The target was the chi subunit of DNA polymerase III from a Gammaproteobacteria bacterium, a protein of the bacterial replication machinery; the chain used may be one domain of it. The site was a compact patch built from a helical stretch, F29 to L31, the residues that follow it (N32, Y33 and S34), and two loops, S59 to P62 and K72 to P76, with D90 close by. It offered aromatic and greasy surface at F29, F60, L61 and P62, positive charge at R30 and K72, and negative charge at E74 and D90.

Target sequence: MSKVDFYILKSSGNSYRNRFACRLTEKAFRLNYSILIKTPNQKVSNEIDTLLWTFRHESFLPHEIVDDNTSKTESPITVSHSKKNPIAADLLINLSEAMPKEHKKFSRIAEIVISDDEAIKKSRQRYIEYRETGHTIKHHKI

The binder was a nanobody, a single antibody domain that reaches its target mainly through three loops, CDR1, CDR2 and CDR3. Residues are numbered sequentially along each chain, not by an antibody scheme.

Starting nanobody sequence: QVQLQESGGGLVQAGGSLRLSCAASGSTFDRYWIGWYRQAPGKQREFVAISSASRTFYAGSVKGRFTISRDNAKNTVYLQMNSLEPEDTAVYYCNVWGGRDTYWGQGTQVTVSA

Predicted structure:
């Protein structure tokens, strides 16, 4: 039931990763999903925030950045670099290198991994934890 | 193909109310997100409210004042706008998020005077 998709990118660039996350978000949103995009820090959150509005000519995906003070989401798409327990969503897109807190709560998780030796190494650690906690895992080379 | 037509805009004094309508034709919209956006002169278009069949979200600036609703019999979506403020002055657009394409209406002007 709970599924994890690993998207292994050919690019080592964060720009490509961020744009891929936006395309995946739009696809899931059009399929009536709510989405949480987990980022490593405020800089990446700000980059994703801008891209969700502009990555396609006038995309206008409805979203908000949430922080530690946000108790309830007001958008179907949220962007967060918070270290606290996550806001609920149908799909978690993980752009951080950390294991997502409460990952068992999500029916779908997308792990986006750039072509960087350290990123790949850390993604293998998350893969092991997902497997050991009973997630169904698929890999996609992009 | 979905065609959208907004109506119900106009001039209103601060504190007043307006009800915007968005009539859809050409296809059903009941399985899609339908949103309201607005754009003030010289500003970027911004999210106002969005609805699916089962979920509704509002931008923080309008929550508690605006209500989105649907009338499936008329194939129409509404935006009830209460406690209007001059900062709500904008062209209001509805849209439908289809499977591949997003469809937009032409917009309706809302002007809130002090």
């Amino acid at each position: 039931m709970s599924k994890v998709d690993f998207y292994i990118l050919k690019s080592s660039g964060n720009s490509y990763r961020n744009r891929f996350a936006c395309r995946l978000t739009e696809k899931a949103f059009r399929l009536n999903y709510s989405i949480l995009i987990k980022t490593p820090n405020q800089k990446v959150s700000n980059e994703i925030d801008t891209l969700l509005w502009t990555f396609r000519h006038e995309s206008f995906l409805p979203h908000e950045i949430v922080d530690d003070n946000t108790s309830k989401t007001e958008s179907p798409i949220t962007v967060s670099h918070s270290k606290k327990n996550p806001i609920a969503a149908d799909l978690l897109i993980n752009l951080s290198e950390a294991m997502p807190k409460e990952h068992k709560k999500f029916s779908r998780i997308a792990e986006i991994v750039i072509s960087d030796d350290e990123a790949i190494k850390k993604s293998r650690q998350r893969y092991i934890e997902y497997r050991e906690t009973g997630h169904t895992i698929k890999h996609h080379k992009i | 193909q979905v065609q959208l037509q907004e109506s119900g805009g106009g001039l209103v004094q601060a504190g007043g109310s307006l009800r915007l309508s968005c009539a859809a034709s050409g296809s059903t919209f009941d399985r899609y997100w339908i949103g309201w956006y607005r754009q003030a002169p010289g500003k970027q278009r911004e999210f106002v409210a969005i609805s699916s069949a089962s979920r509704t979200f509002y931008a923080g600036s309008v929550k508690g004042r605006f209500t989105i609703s649907r009338d499936n019999a008329k194939n129409t979506v509404y935006l009830q706008m209460n406690s209007l403020e001059p900062e709500d002055t904008a062209v209001y657009y509805c849209n439908v998020w289809g499977g591949r394409d997003t469809y937009w209406g032409q917009g309706t002007q809302v002007t809130v005077s002090a």

The structures were computed, and each statement about binding reflects how a structure prediction model scored the modelled interface, not a laboratory measurement. Each step altered the template, meaning the best design so far.

The first step was the swap T102Y, near the end of the binder's CDR3. T102 hydrogen-bonded to the target's R30. The variant was predicted to bind far more weakly, and the template stayed as it was. The model gave no reliable placement for Y102, so its contacts could not be read. Tyrosine is much bulkier than threonine, and crowding may have been the problem.

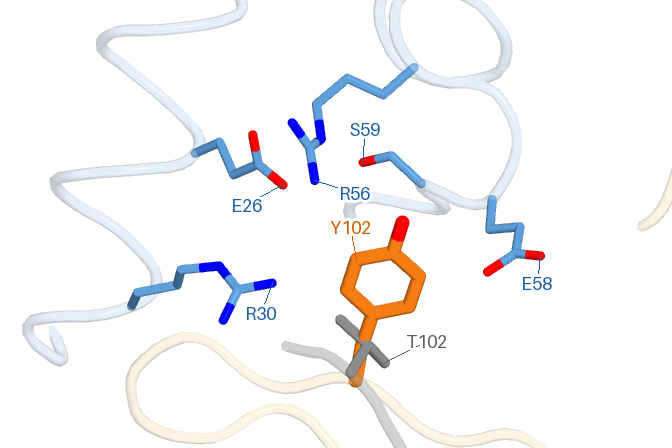
The T102Y swap, with the old side chain in gray, the new one in orange and target residues E26, R30, R56, E58 and S59 in blue. Here and below, any dashes link polar atoms that lie close in one sampled model; some don't hold up in repeat predictions, and the text doesn't count them.

The next step changed G98, also in CDR3, to valine: G98V. The glycine had no side chain to offer, but its backbone hydrogen-bonded to the target's R30. The variant ranked lower, and the template was kept. V98 made only slight contact with R30, while the backbone of the neighboring G99 picked up a hydrogen bond to that same residue. Since one bond replaced another, the loss at 98 does not explain the result by itself; valine's bulk close to the backbone may have suited this loop poorly.

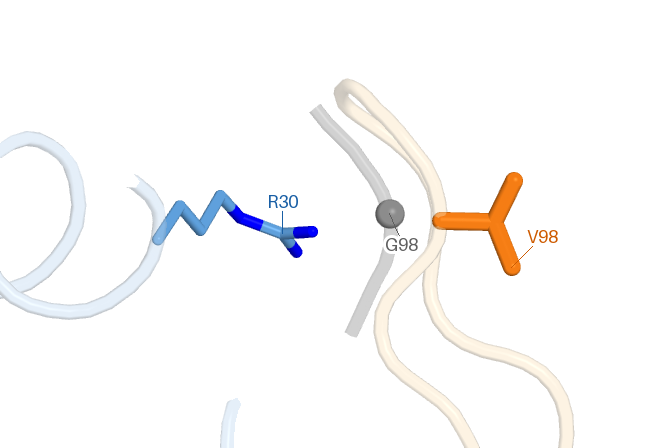
The G98V swap beside target residue R30.

Two CDR2 swaps came together in the following step, I50T and Y58K. I50 packed against F29 and P76 of the target, whereas Y58 sat at the edge of the interface with little more than a touch on E74. By the score the pair was inferior to the template, which did not change. T50 kept P76 but lost F29, Y58K brought a backbone-to-backbone hydrogen bond with E74, and the binder's S52 gained a hydrogen bond to N32. A smaller, more polar residue at 50 probably filled the greasy pocket less well, though the step could not separate the two swaps.

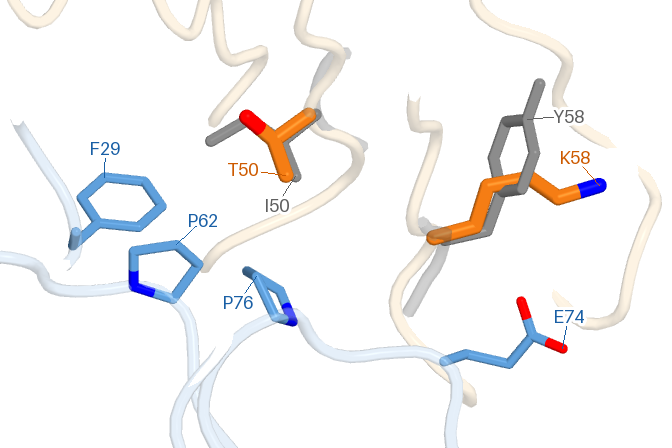
The I50T and Y58K swaps, with target residues F29, P62, E74 and P76.

Another pair followed: Y58F, which removed the tyrosine's hydroxyl, and G98V once more. As before, Y58 grazed E74 and the backbone of G98 bonded to R30. The double variant was predicted to bind more weakly than the template, so neither swap was carried forward. F58 made light contact with E74 and S75, the backbone bond to R30 again moved to G99, and the binder's W33 lost its packing on P76. G98V had already ranked lower alone, so the result showed only that Y58F did not rescue it.

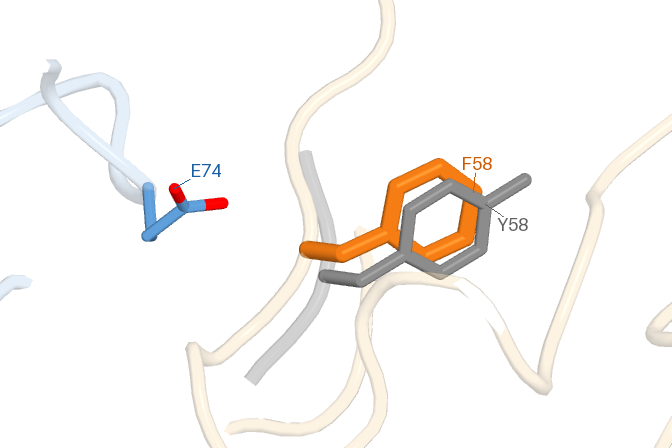
The Y58F swap beside target residue E74.

Attention then moved to F57 in CDR2, with the swap F57I. The phenylalanine lay against E74, S75 and P76 on one of the target's loops. The isoleucine variant ranked far lower, and the template stood. No dependable position was modelled for I57, so there were no new contacts to compare. The loss of a flat aromatic ring that could cover this loop is a plausible reason.

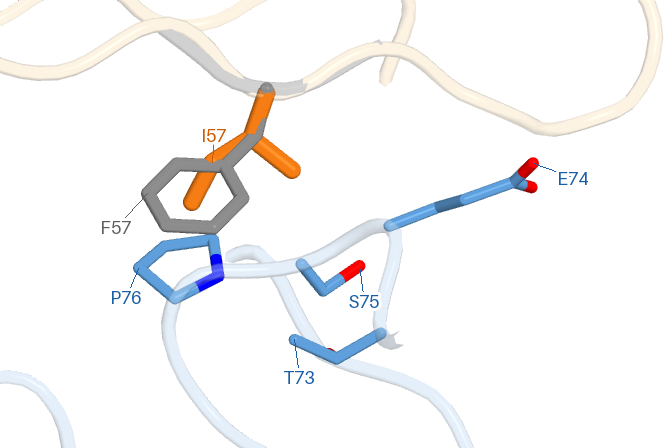
The F57I variant laid onto the earlier design's pose, with target residues T73, E74, S75 and P76.

The swap G99P came next, in the middle of CDR3, where G99 came near the target's R30 without making a firm contact. This variant was superior by the score and became the new template. P99 touched R30 as lightly as the glycine had, so the listed contacts did not account for the gain. Proline is stiffer than glycine, and a steadier loop is one possible reason.

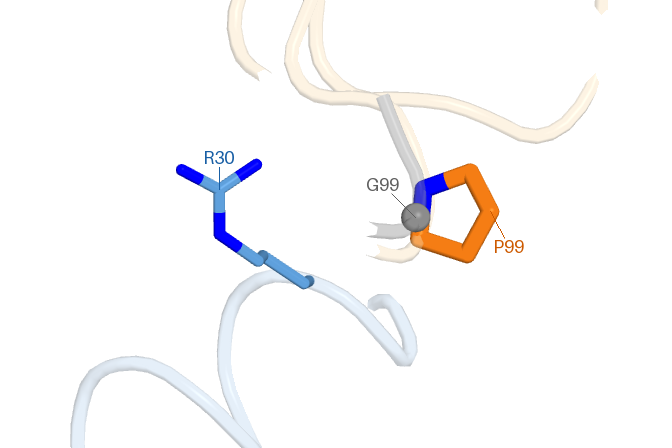
The G99P swap beside target residue R30.

With P99 in place, F57Y and D101G were tried together. F57 still covered E74, S75 and P76, while D101, in CDR3, used its backbone to hydrogen-bond to R30. The pair was predicted to bind more tightly, and both swaps entered the template. Y57 kept all three packing partners, and G101 kept the backbone bond to R30. Tyrosine retained the aromatic ring and added a polar hydroxyl at a partly polar loop, which may have helped, but the credit could not be divided between the two swaps.

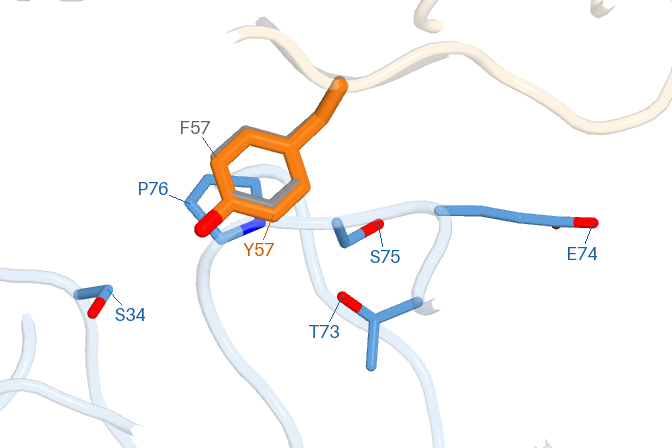
The F57Y swap, with target residues S34, T73, E74, S75 and P76.

Another double step combined W33R in CDR1 with A59R in CDR2. The side chain of W33 hydrogen-bonded to the backbone of the target's F29 and packed on F29, N32 and P76; A59 merely brushed E74. Here the drop was large: the variant ranked far below the template, which was retained. The model was not sure where either arginine belonged. Replacing a broad aromatic surface with a charged, flexible chain may have been costly at 33, although A59R could have contributed.

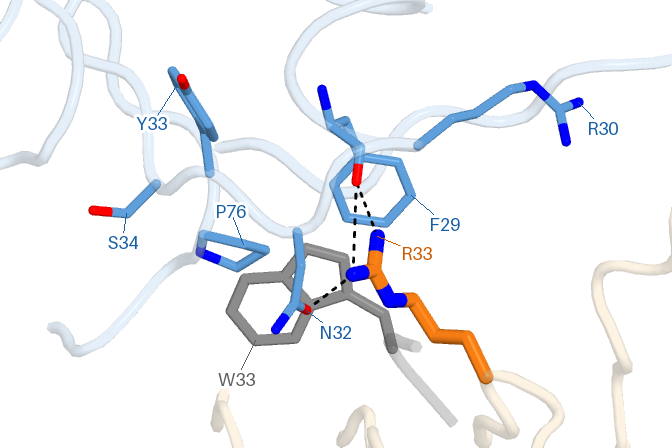
The W33R swap, with target residues F29, R30, N32, Y33, S34 and P76.

At the CDR3 tip, W97Y exchanged one aromatic residue for another. W97 packed on the target's F29, R30, F60 and L61. The tyrosine variant was predicted to bind more weakly, leaving the template unchanged. Y97 packed on F29, F60 and P62, and its side chain hydrogen-bonded to the backbone of F60, but it no longer packed on R30 or L61. The new polar contact apparently did not make up for tryptophan's larger surface.

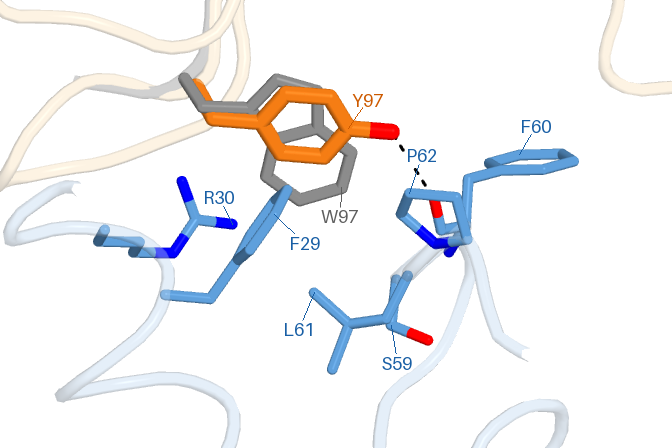
The W97Y swap, with target residues F29, R30, S59, F60, L61 and P62.

R31N in CDR1 and S52V in CDR2 were then tested as a pair. Both R31 and S52 made only marginal contact with the target's N32. The outcome was far inferior by the score, and neither swap was kept. Yet N31 formed a backbone hydrogen bond to N32, V52 packed on N32, and the binder's I50 and W97 gained packing on P62 and S59. The one listed loss was a backbone hydrogen bond from the binder's G60 to E74. The contacts therefore did not explain so large a fall, nor did they show which swap caused it.

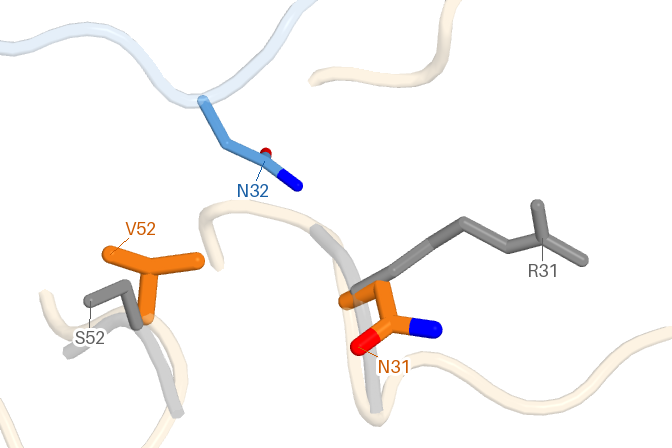
The R31N and S52V swaps beside target residue N32.

The following step returned to W33, this time with the single swap W33N. The tryptophan still held its bond to the backbone of F29 and its packing on F29, N32 and P76. Once again the variant ranked far lower, and the template kept its tryptophan. N33 had no trustworthy modelled position. Asparagine is small and polar, so the loss of aromatic surface is a likely reason, and here no second swap clouded the reading.

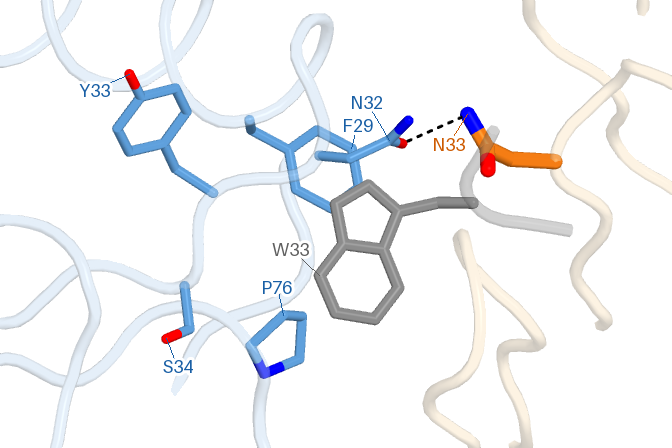
The W33N swap, with target residues F29, N32, Y33, S34 and P76.

Position 98 was revisited with G98M. The backbone of G98 still bonded to R30. The methionine variant ranked higher and became the template, now carrying M98, P99, Y57 and G101. M98 itself made little contact with R30, and the backbone bonds to R30 from 98 and 101 were both gone. In exchange, the backbone of R31 and the side chain of S52 each hydrogen-bonded to the target's N32, and W33 packed on S34 while losing its bond to the backbone of F29. The gain may have come from these shifts around N32, since M98 touched so little; unlike valine, methionine is not branched beside the backbone, which may have made it easier to fit.

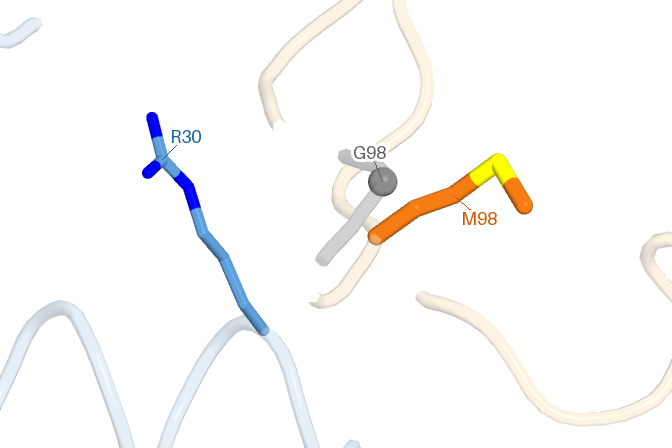
The G98M swap beside target residue R30.

R31Q and M98W were next introduced together. In the template, the backbone of R31 bonded to N32, and M98 lay near R30 with little contact. The double variant was predicted to bind far more weakly, and the template was not altered. Q31 packed on N32, the backbones of W98 and G101 bonded to R30, and the binder's R55 gained a bond to S34. W33, however, switched its side-chain hydrogen bond from the backbone of the target's Y33 to that of F29 and lost its packing on Y33 and S34. That displacement may have mattered, perhaps because of tryptophan's bulk at 98, but the swaps were not separated.

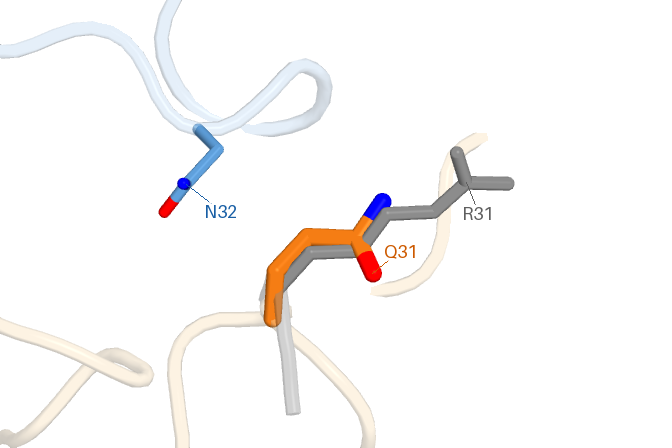
The R31Q swap beside target residue N32.

The swap R55P then addressed an arginine in CDR2. R55 formed a salt bridge with the target's D90 and hydrogen-bonded to both the side chain and the backbone of N32. Its replacement ranked far lower, and the arginine was retained. P55 held no lasting contact with the target, the whole binding pose moved, and bonds from S52 to N32 and from G60 to E74 disappeared. Proline has neither the charge nor the hydrogen-bonding side chain needed to replace arginine here, which probably explains much of the loss.

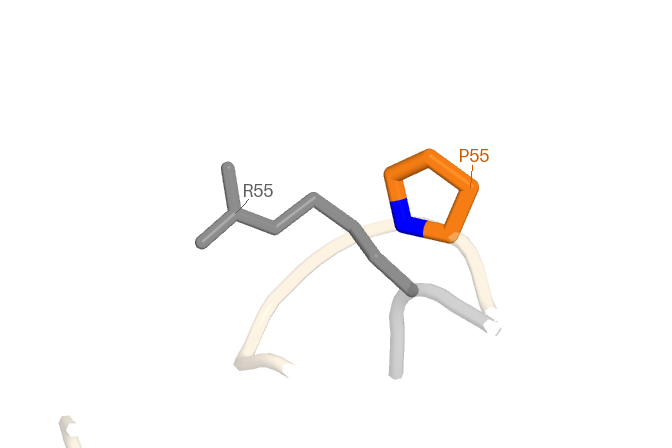
The R55P swap, with the old binder laid onto the new pose and no target residue close enough to be drawn.

M98Q, in CDR3, exchanged a greasy side chain for a polar one of similar length. M98 had only a slight contact with R30. The score barely moved, leaving the two level, and the template kept methionine. Q98 touched R30 just as lightly, which fits a position where the side chain's polarity mattered little.

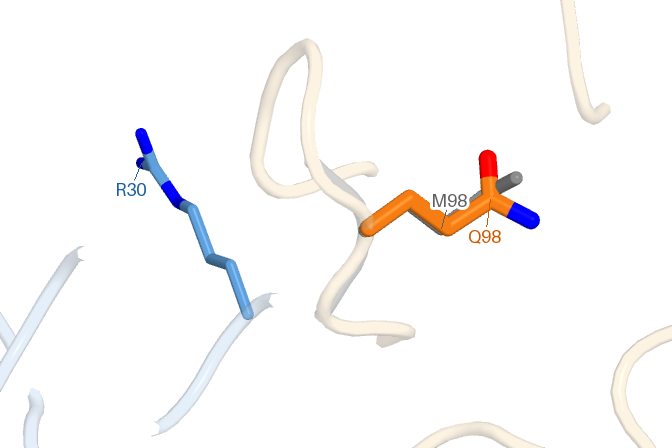
The M98Q swap beside target residue R30.

The best design overall was therefore the one carrying F57Y, G98M, G99P and D101G, and it was predicted to bind far more tightly than the starting nanobody.

Final nanobody sequence: QVQLQESGGGLVQAGGSLRLSCAASGSTFDRYWIGWYRQAPGKQREFVAISSASRTYYAGSVKGRFTISRDNAKNTVYLQMNSLEPEDTAVYYCNVWMPRGTYWGQGTQVTVSA

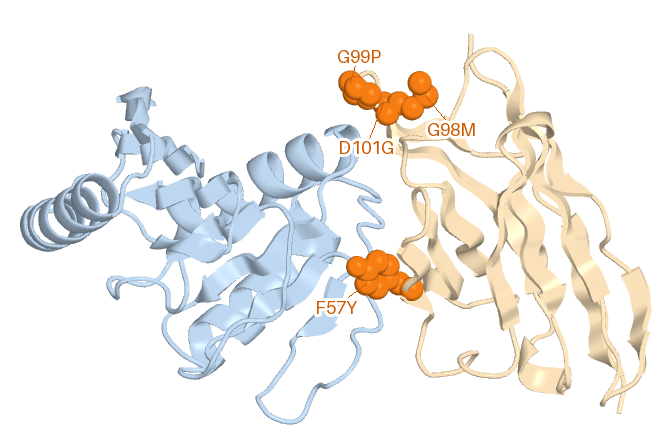
The whole final complex, with the target in pale blue, the binder in pale orange and the side chains that differ from the start shown as orange spheres.

For this target, the predictions favor a binder that sets broad aromatic side chains against its greasy surface. Tryptophan at 33 covers F29, N32, Y33, S34 and P76, and neither asparagine nor, in a paired step, arginine could stand in for it. Tryptophan at 97 covers F29, R30, F60 and L61, where even tyrosine fell short. Position 57 wants an aromatic ring over the loop from T73 to P76; tyrosine served well, though its gain was shared with D101G, and isoleucine did badly. A greasy residue at 50, facing F29 and P76, looks preferable to threonine, with some doubt because Y58K came along with it.

Charge matters where it finds a partner: arginine at 55 pairs with D90 and holds N32, and proline there should be avoided. K63 also pairs with E74 in the final model, although no swap tested it. Threonine at 102 suits R30 better than bulky tyrosine does. In CDR3, proline is favored at 99, and methionine or glutamine at 98 over glycine, while valine is best avoided and tryptophan is doubtful. Changes at 31 and 52 call for caution, because they were tried only in pairs and their separate effects remain unknown.